# Fitting a minibinder to the helices of EspC

How does a small protein cover an oily surface without stranding the polar groups around it? That is the problem posed by this site on EspC, a type VII (ESX) excreted virulence factor from Micromonosporaceae. Its helices display aliphatic and aromatic side chains, with charged residues and a loop close by. Burying nonpolar surface releases ordered water, but burying a polar group without a partner costs energy.

The target sequence: MPHSGDELGADLVDLWEAGQYELKPVAAQIREAAGQLLLADTVGYNWYRDGKLGGPYGPAKPAWESLRDEFFEVLKETAENLDLTGDAMVMAADEYAGTDSVAAKKFEELKPAVIAAHPEGTPQ

The starting binder, a helical minibinder of 78 residues: SRRVVRRIKRNFSRRLSDIFDDNEDVLERIARSRSPSARSNLDRLEELLLVQQRVSDDDEDRADVRRQLRRIRRLKRQ

Predicted complex (target, then binder):
Amino acid sequence: MPHSGDELGADLVDLWEAGQYELKPVAAQIREAAGQLLLADTVGYNWYRDGKLGGPYGPAKPAWESLRDEFFEVLKETAENLDLTGDAMVMAADEYAGTDSVAAKKFEELKPAVIAAHPEGTPQ
Amino acid sequence: SRRVVRRIKRNFSRRLSDIFDDNEDVLERIARSRSPSARSNLDRLEELLLVQQRVSDDDEDRADVRRQLRRIRRLKRQ
């Protein structure tokens, strides 16, 4: 049976919470990991700093750069997909709540407890 | 919605594991270079695997991450 009223409102809060506080923080974690890979290039520029004392890294640097780019592409795409999915879930909860006044009232009633349960808005 | 999320996370884990498995020779080349940059890059891959581990919802994916962690840690000891 489709849910309505209070049950629908509670389901919509769960959907909203999953988008806002579960998916978007995971996307942020993945995006941070992608940034760390790029910053490693900056820190790692000494691959070629000293050609005579261990500076030349030979073919290892191009191999690393290719591998890094493969990882980065996956991280970037996944973070985008999770962000978009989270946004869609938040939008769907808000829109669907607007179709049932009892559900909307319950939705707004439950939100403050969910917000209070996530004081930083990111997973630890 | 939860099924979509689970699928995205599973695809993420599988794509990452495939990159590790498909590039074992590259990883060994990086390790054998013995440069400070190679060491730092292996450290970054270990950090990436720890993120993959935290994101994974599935015991099979987590077991695969542990396998990849053992590989990276072995390479760092060379």

Every structure and binding change described here is a model's prediction, not an experimental observation. Each variant is built on the running best and compared with it, and all mutations are in the binder.

## 1. Position 29

Q: What does p.Arg29Trp do in the binder's first helix?

A: It is predicted to strengthen binding. Arg29 only grazes the target's Pro59, Ala60 and Ala63, whereas Trp29 rests against both alanines. A broad ring plausibly covers these small nonpolar residues better than a flexible, charged chain does. Although binder Leu27 loses contact with target Leu67, the variant becomes the running best.

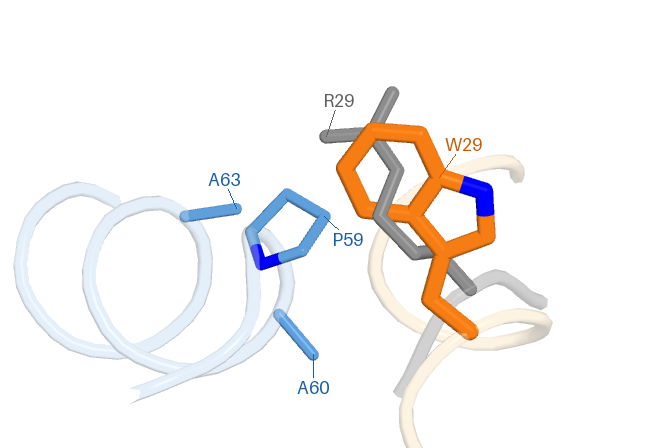
The p.Arg29Trp mutation beside target Pro59, Ala60 and Ala63, with the old side chain gray, the new one orange and target residues blue. These views use one predicted model apiece and draw its polar contacts as dashes; the description keeps to bonds found in a majority of the models.

## 2. Position 8

Q: How does p.Ile8Leu, a swap between isomers, fare?

A: It is predicted to bind much worse and is dropped. Ile8, in the first helix, lies against target Asn81 and Leu82. Leu8 keeps Leu82 but trades Asn81 for Leu23. The contacts hardly explain so large a loss, though moving the branch point away from the backbone may spoil the fit.

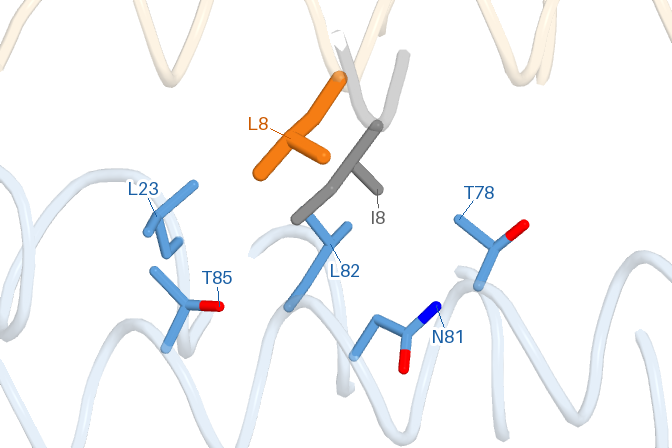
The p.Ile8Leu mutation with target Leu23, Thr78, Asn81, Leu82 and Thr85.

## 3. Position 20

Q: What happens with p.Phe20Leu?

A: The calculation strongly disfavors it, so Phe20 stays. Both side chains reach from the first helix to target Phe71, so the partner is unchanged. Leucine is smaller and not aromatic, which suggests that the ring's bulk or its interaction with the target's ring matters here.

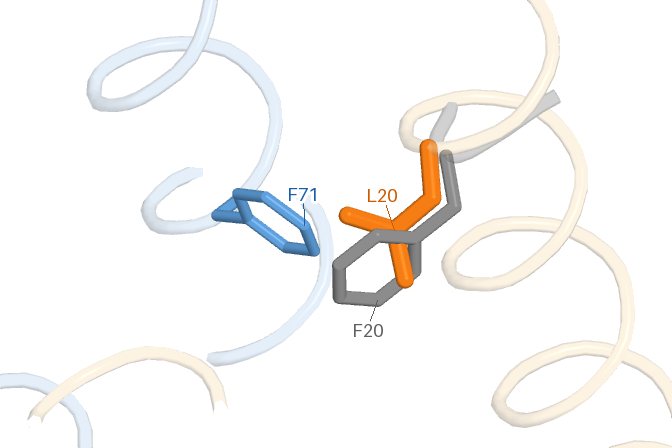
The p.Phe20Leu mutation next to target Phe71.

## 4. Positions 19 and 38

Q: What comes of p.Ile19Arg + p.Ala38Tyr?

A: The pair is predicted to be highly damaging and is discarded. In the running best, Ile19 in the first helix meets target Glu70 and Phe71, while Ala38 in the second sits against target Trp47. The variant cannot be placed reliably, so its contacts are unknown. A charge beside Phe71 or crowding at Trp47 could be responsible, but the two mutations cannot be separated.

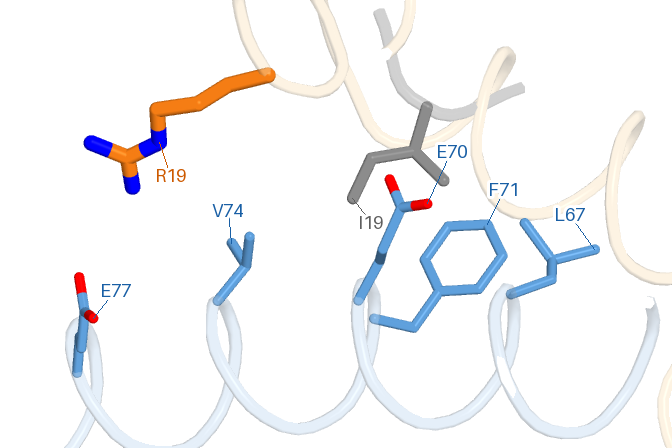
The p.Ile19Arg mutation, overlaid on the earlier design's pose, near target Glu70, Phe71 and Val74.

## 5. Positions 12 and 48

Q: How does the binder respond to p.Phe12Arg + p.Leu48Val?

A: It becomes a far poorer predicted binder, and neither mutation is kept. Phe12 in the first helix nestles among target Ile30, Val74, Leu75 and Thr78, and Leu48 in the second reaches target Phe71 and Leu75. No dependable arrangement emerges for the variant. Putting a charge in this oily patch and shortening a side chain that covers it could each hurt, in unknown proportions.

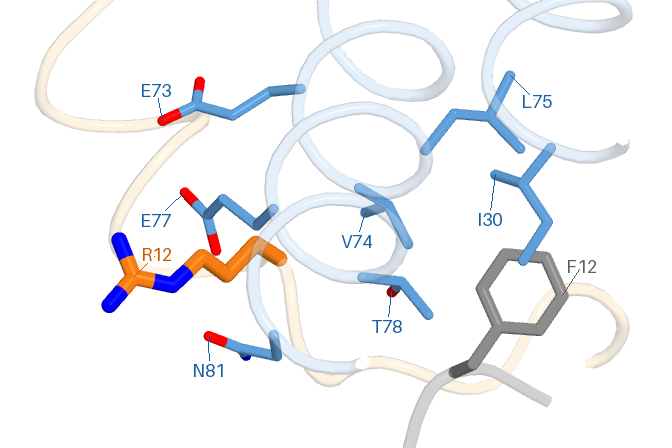
The p.Phe12Arg mutation, overlaid on the earlier design's pose, among target Ile30, Val74, Leu75 and Thr78.

## 6. Position 4

Q: What is the effect of p.Val4Ser, near the start of the first helix?

A: It is predicted to weaken binding, so Val4 remains. Valine brushes target Thr85, while serine makes no lasting contact with the target. Losing a little nonpolar cover may contribute, though such a marginal contact is a thin explanation.

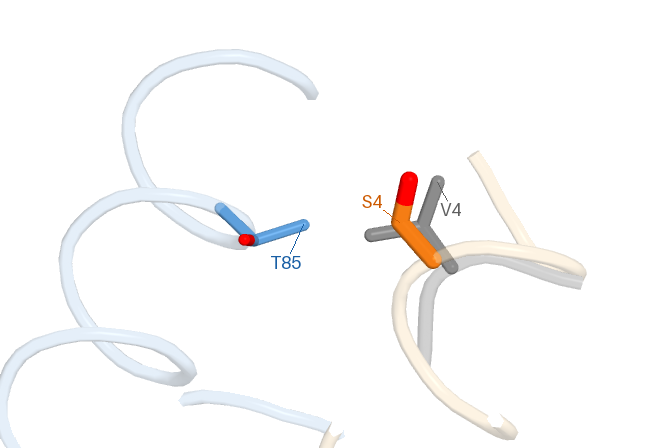
The p.Val4Ser mutation near target Thr85.

## 7. Positions 15 and 16

Q: Where does p.Arg15Leu + p.Leu16Val lead?

A: This first-helix variant is predicted to bind far worse and is set aside. Arg15 lies along target Val74 and forms a salt bridge with target Glu77, and Leu15 retains only the Val74 contact. Leu16 presses against target Phe71 and Val74, which the shorter Val16 scarcely reaches. Both the lost charge pair and the looser packing are plausible causes.

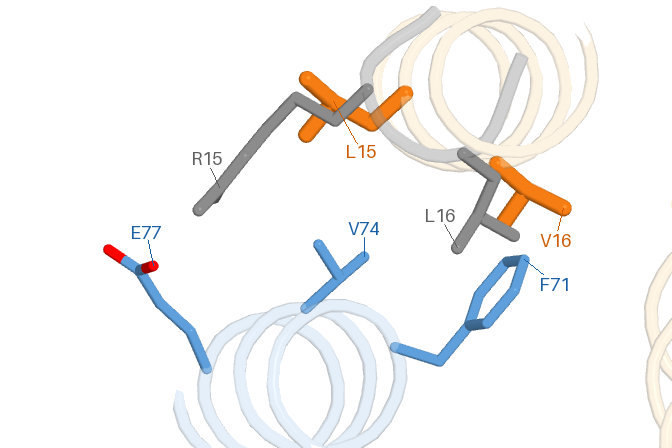
The p.Arg15Leu + p.Leu16Val mutations with target Phe71, Val74 and Glu77.

## 8. Position 41

Q: What does the model make of p.Asn41Ala in the second helix?

A: The mutation is favored by the calculation and joins the running best. Binder Asn41 contacts target Trp64, and Ala41 does too. A methyl group probably suits this aromatic neighborhood because it takes little room and has no amide to strip of water. Alanine also tends to stabilize helices.

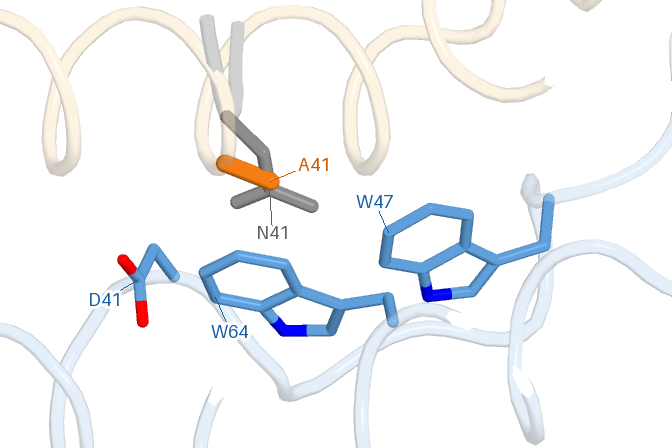
The p.Asn41Ala mutation with target Asp41, Trp47 and Trp64.

## 9. Positions 5 and 37

Q: How does p.Val5Ile + p.Ser37Gly turn out?

A: The combination is predicted to be advantageous, and both mutations are carried forward. In the first helix, Ile5 meets target Leu23 just as Val5 does. Near the start of the second, Ser37 leans on target Trp47, whereas Gly37 forms a backbone-to-backbone hydrogen bond with target Asn46.

Nearby, binder Ser40 gains a hydrogen bond to the backbone of target Asp41. Other contacts shift too, with binder Leu16 reaching target Leu75 and binder Phe12 leaving target Val74. Glycine may let the target's loop approach more closely, and isoleucine may cover Leu23 more fully, but neither can be credited alone.

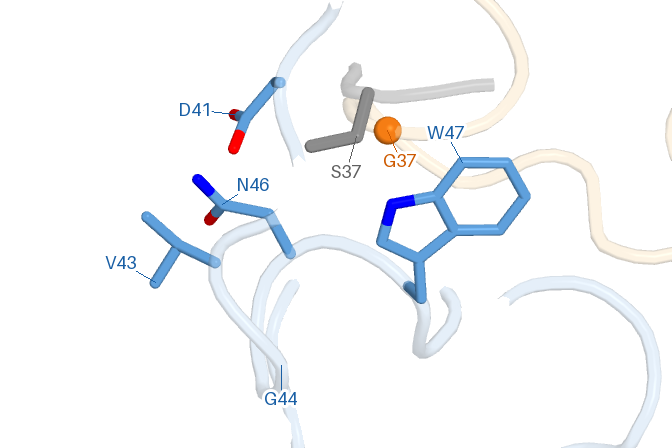
The p.Ser37Gly mutation beside target Asp41, Asn46 and Trp47.

## 10. Position 48

Q: What follows from p.Leu48Met in the second helix?

A: It is predicted to be tolerated, with no clear gain, so the running best keeps Leu48. Methionine preserves leucine's contacts with target Phe71 and Leu75 and adds target Leu37. Meanwhile, binder Leu16 slips away from Leu75. The flexible chain appears to redistribute the packing without improving it.

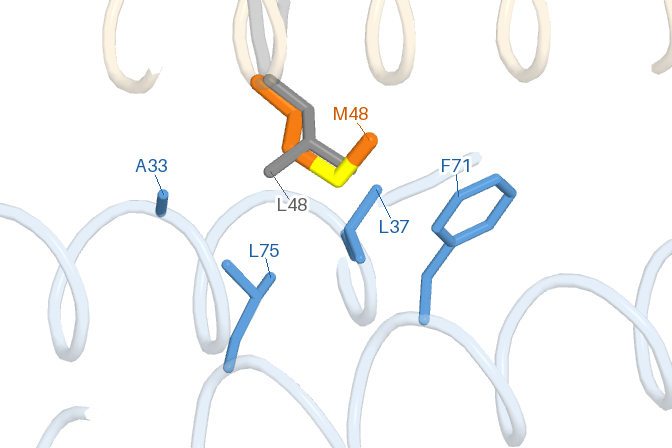
The p.Leu48Met mutation with target Leu37, Phe71 and Leu75.

## 11. Position 8

Q: What about p.Ile8Val?

A: Predicted binding is essentially unchanged, and Ile8 is retained. In the current design, isoleucine touches target Leu82 and Thr85, while valine keeps only Leu82. Valine and isoleucine both branch at the beta carbon, and the leucine of variant 2 does not. Shape may therefore matter more than length here, although leucine was tried in an earlier background.

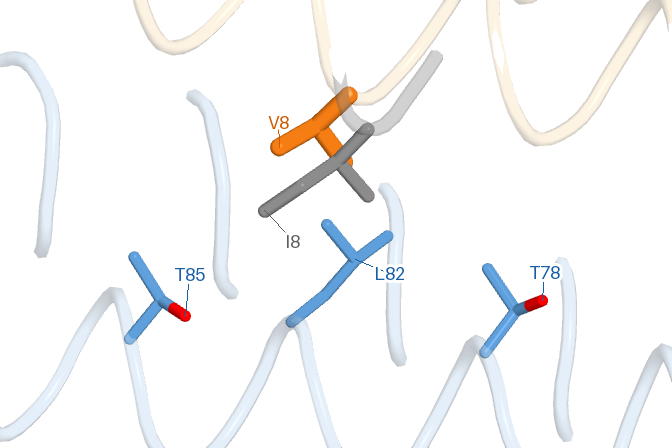
The p.Ile8Val mutation with target Thr78, Leu82 and Thr85.

## 12. Position 41

Q: How does p.Ala41Thr compare with the running best?

A: It is a poorer predicted binder and is not adopted. Ala41 now touches both Trp47 and Trp64 of the target, but Thr41 contacts only Trp64. Binder Leu16 also loses target Leu75. Threonine's branch and hydroxyl may sit awkwardly beside the rings, and it favors helices less than alanine does.

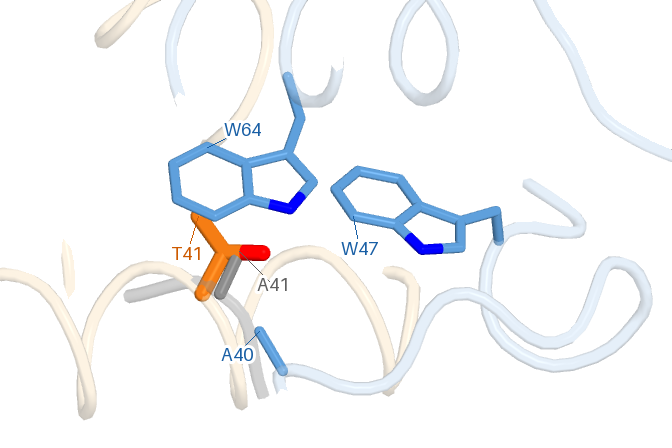
The p.Ala41Thr mutation with target Ala40, Trp47 and Trp64.

## 13. Position 19

Q: What does p.Ile19Met change?

A: The calculation is indifferent to it, so Ile19 stays. Met19 holds on to target Glu70 and Phe71 and also reaches Val74. However, binder Leu16 loses Val74 and binder Leu45 loses Phe71, so gains and losses may cancel. Either nonpolar side chain seems to serve.

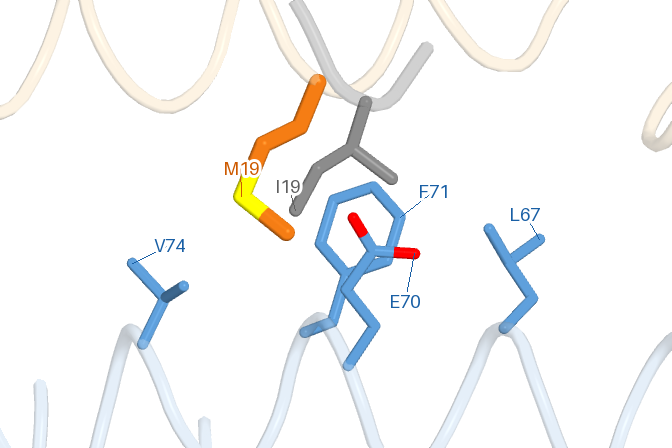
The p.Ile19Met mutation with target Glu70, Phe71 and Val74.

## 14. Position 41

Q: What is the outcome of p.Ala41Leu?

A: It is predicted to weaken binding sharply, and Ala41 remains. Leucine touches the same target tryptophans, Trp47 and Trp64, but farther away binder Leu16 loses target Leu75 and binder Val26 loses target Ala63. The extra bulk may wedge the proteins into a poorer fit. Alanine comes out ahead of asparagine, threonine and leucine alike, which points to limited space.

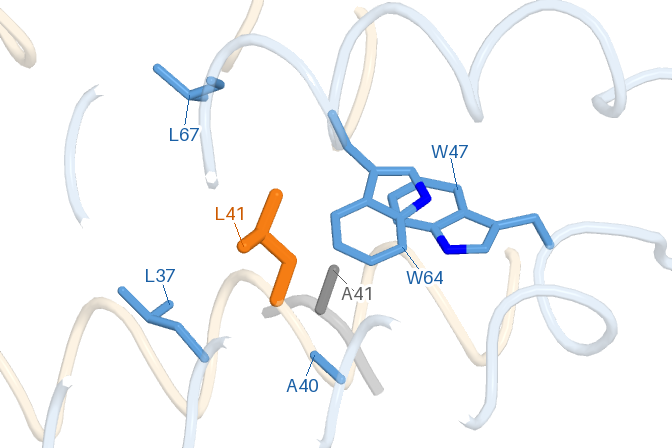
The p.Ala41Leu mutation with target Leu37, Trp47, Trp64 and Leu67.

## 15. Position 23

Q: How does p.Asn23Pro play out?

A: It is strongly disfavored by the calculation and is left behind. Asn23 lies against target Leu67, while the proline variant yields no trustworthy complex from which to read contacts. Proline lacks the backbone NH needed for helical hydrogen bonding, so it may distort the first helix, which supplies much of the interface.

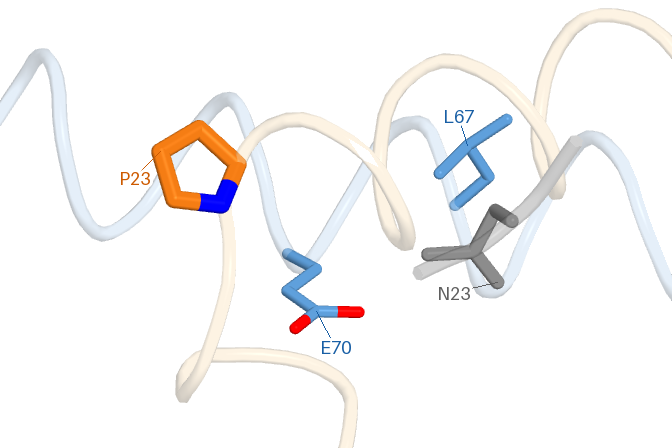
The p.Asn23Pro mutation, overlaid on the earlier design's pose, near target Leu67 and Glu70.

## 16. Position 32

Q: What does p.Arg32Asn do at the far end of the first helix?

A: It makes little difference to predicted binding and is not taken up. Arginine and asparagine both make only glancing contact with target Arg49. Removing a positive charge near another might be expected to help, but this position seems too peripheral for that to matter.

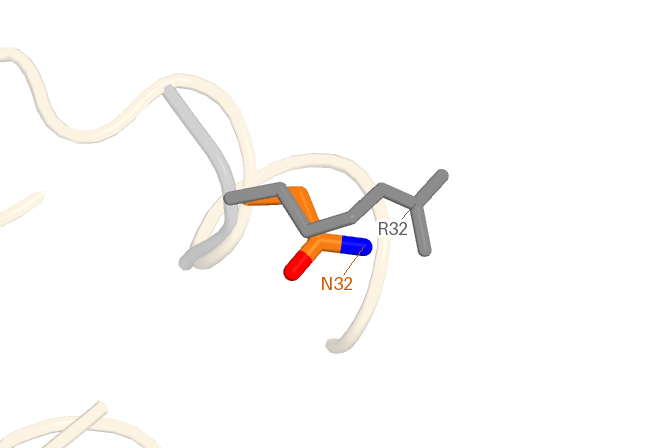
The p.Arg32Asn mutation, with no target residue close enough to be drawn.

## What this target wants

The overall best is variant 9, which carries p.Val5Ile + p.Arg29Trp + p.Ser37Gly + p.Asn41Ala and is predicted to bind far better than the starting design, with a confidently modelled interface.

Its sequence: SRRVIRRIKRNFSRRLSDIFDDNEDVLEWIARSRSPGARSALDRLEELLLVQQRVSDDDEDRADVRRQLRRIRRLKRQ

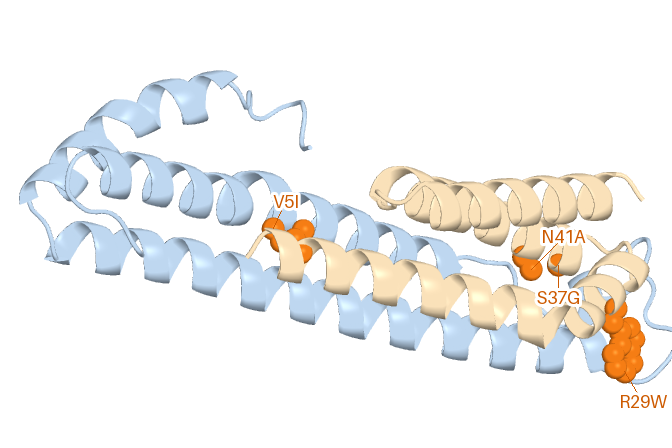
The final complex, with the target pale blue, the binder pale orange and side chains that differ from the start shown as orange spheres.

The predictions favor a nonpolar core in which binder Phe12, Leu16, Ile19, Phe20, Leu45 and Leu48 cover the target's surface around Phe71, Val74 and Leu75. Position 20 prefers its aromatic ring to leucine, while 19 and 48 accept methionine. Alongside this core, binder Arg15 pairs with target Glu77 and binder Lys9 with target Glu22.

Toward the binder's N-terminus, the calculations favor valine over serine at 4 and a beta-branched side chain at 8. At 29 they favor tryptophan, which ends up against target Pro59. Near the target's loop and tryptophans, small residues do well: alanine at 41, and glycine at 37, whose predicted benefit is seen only together with Ile5.

The changes to avoid, by these predictions, are extra bulk at 41, leucine at 8 or 20, and proline at 23. Charging or shortening core side chains also looks risky, though that evidence comes mostly from paired mutations. Throughout, an added contact is no guarantee of better predicted binding, because the rest of the interface can shift in response.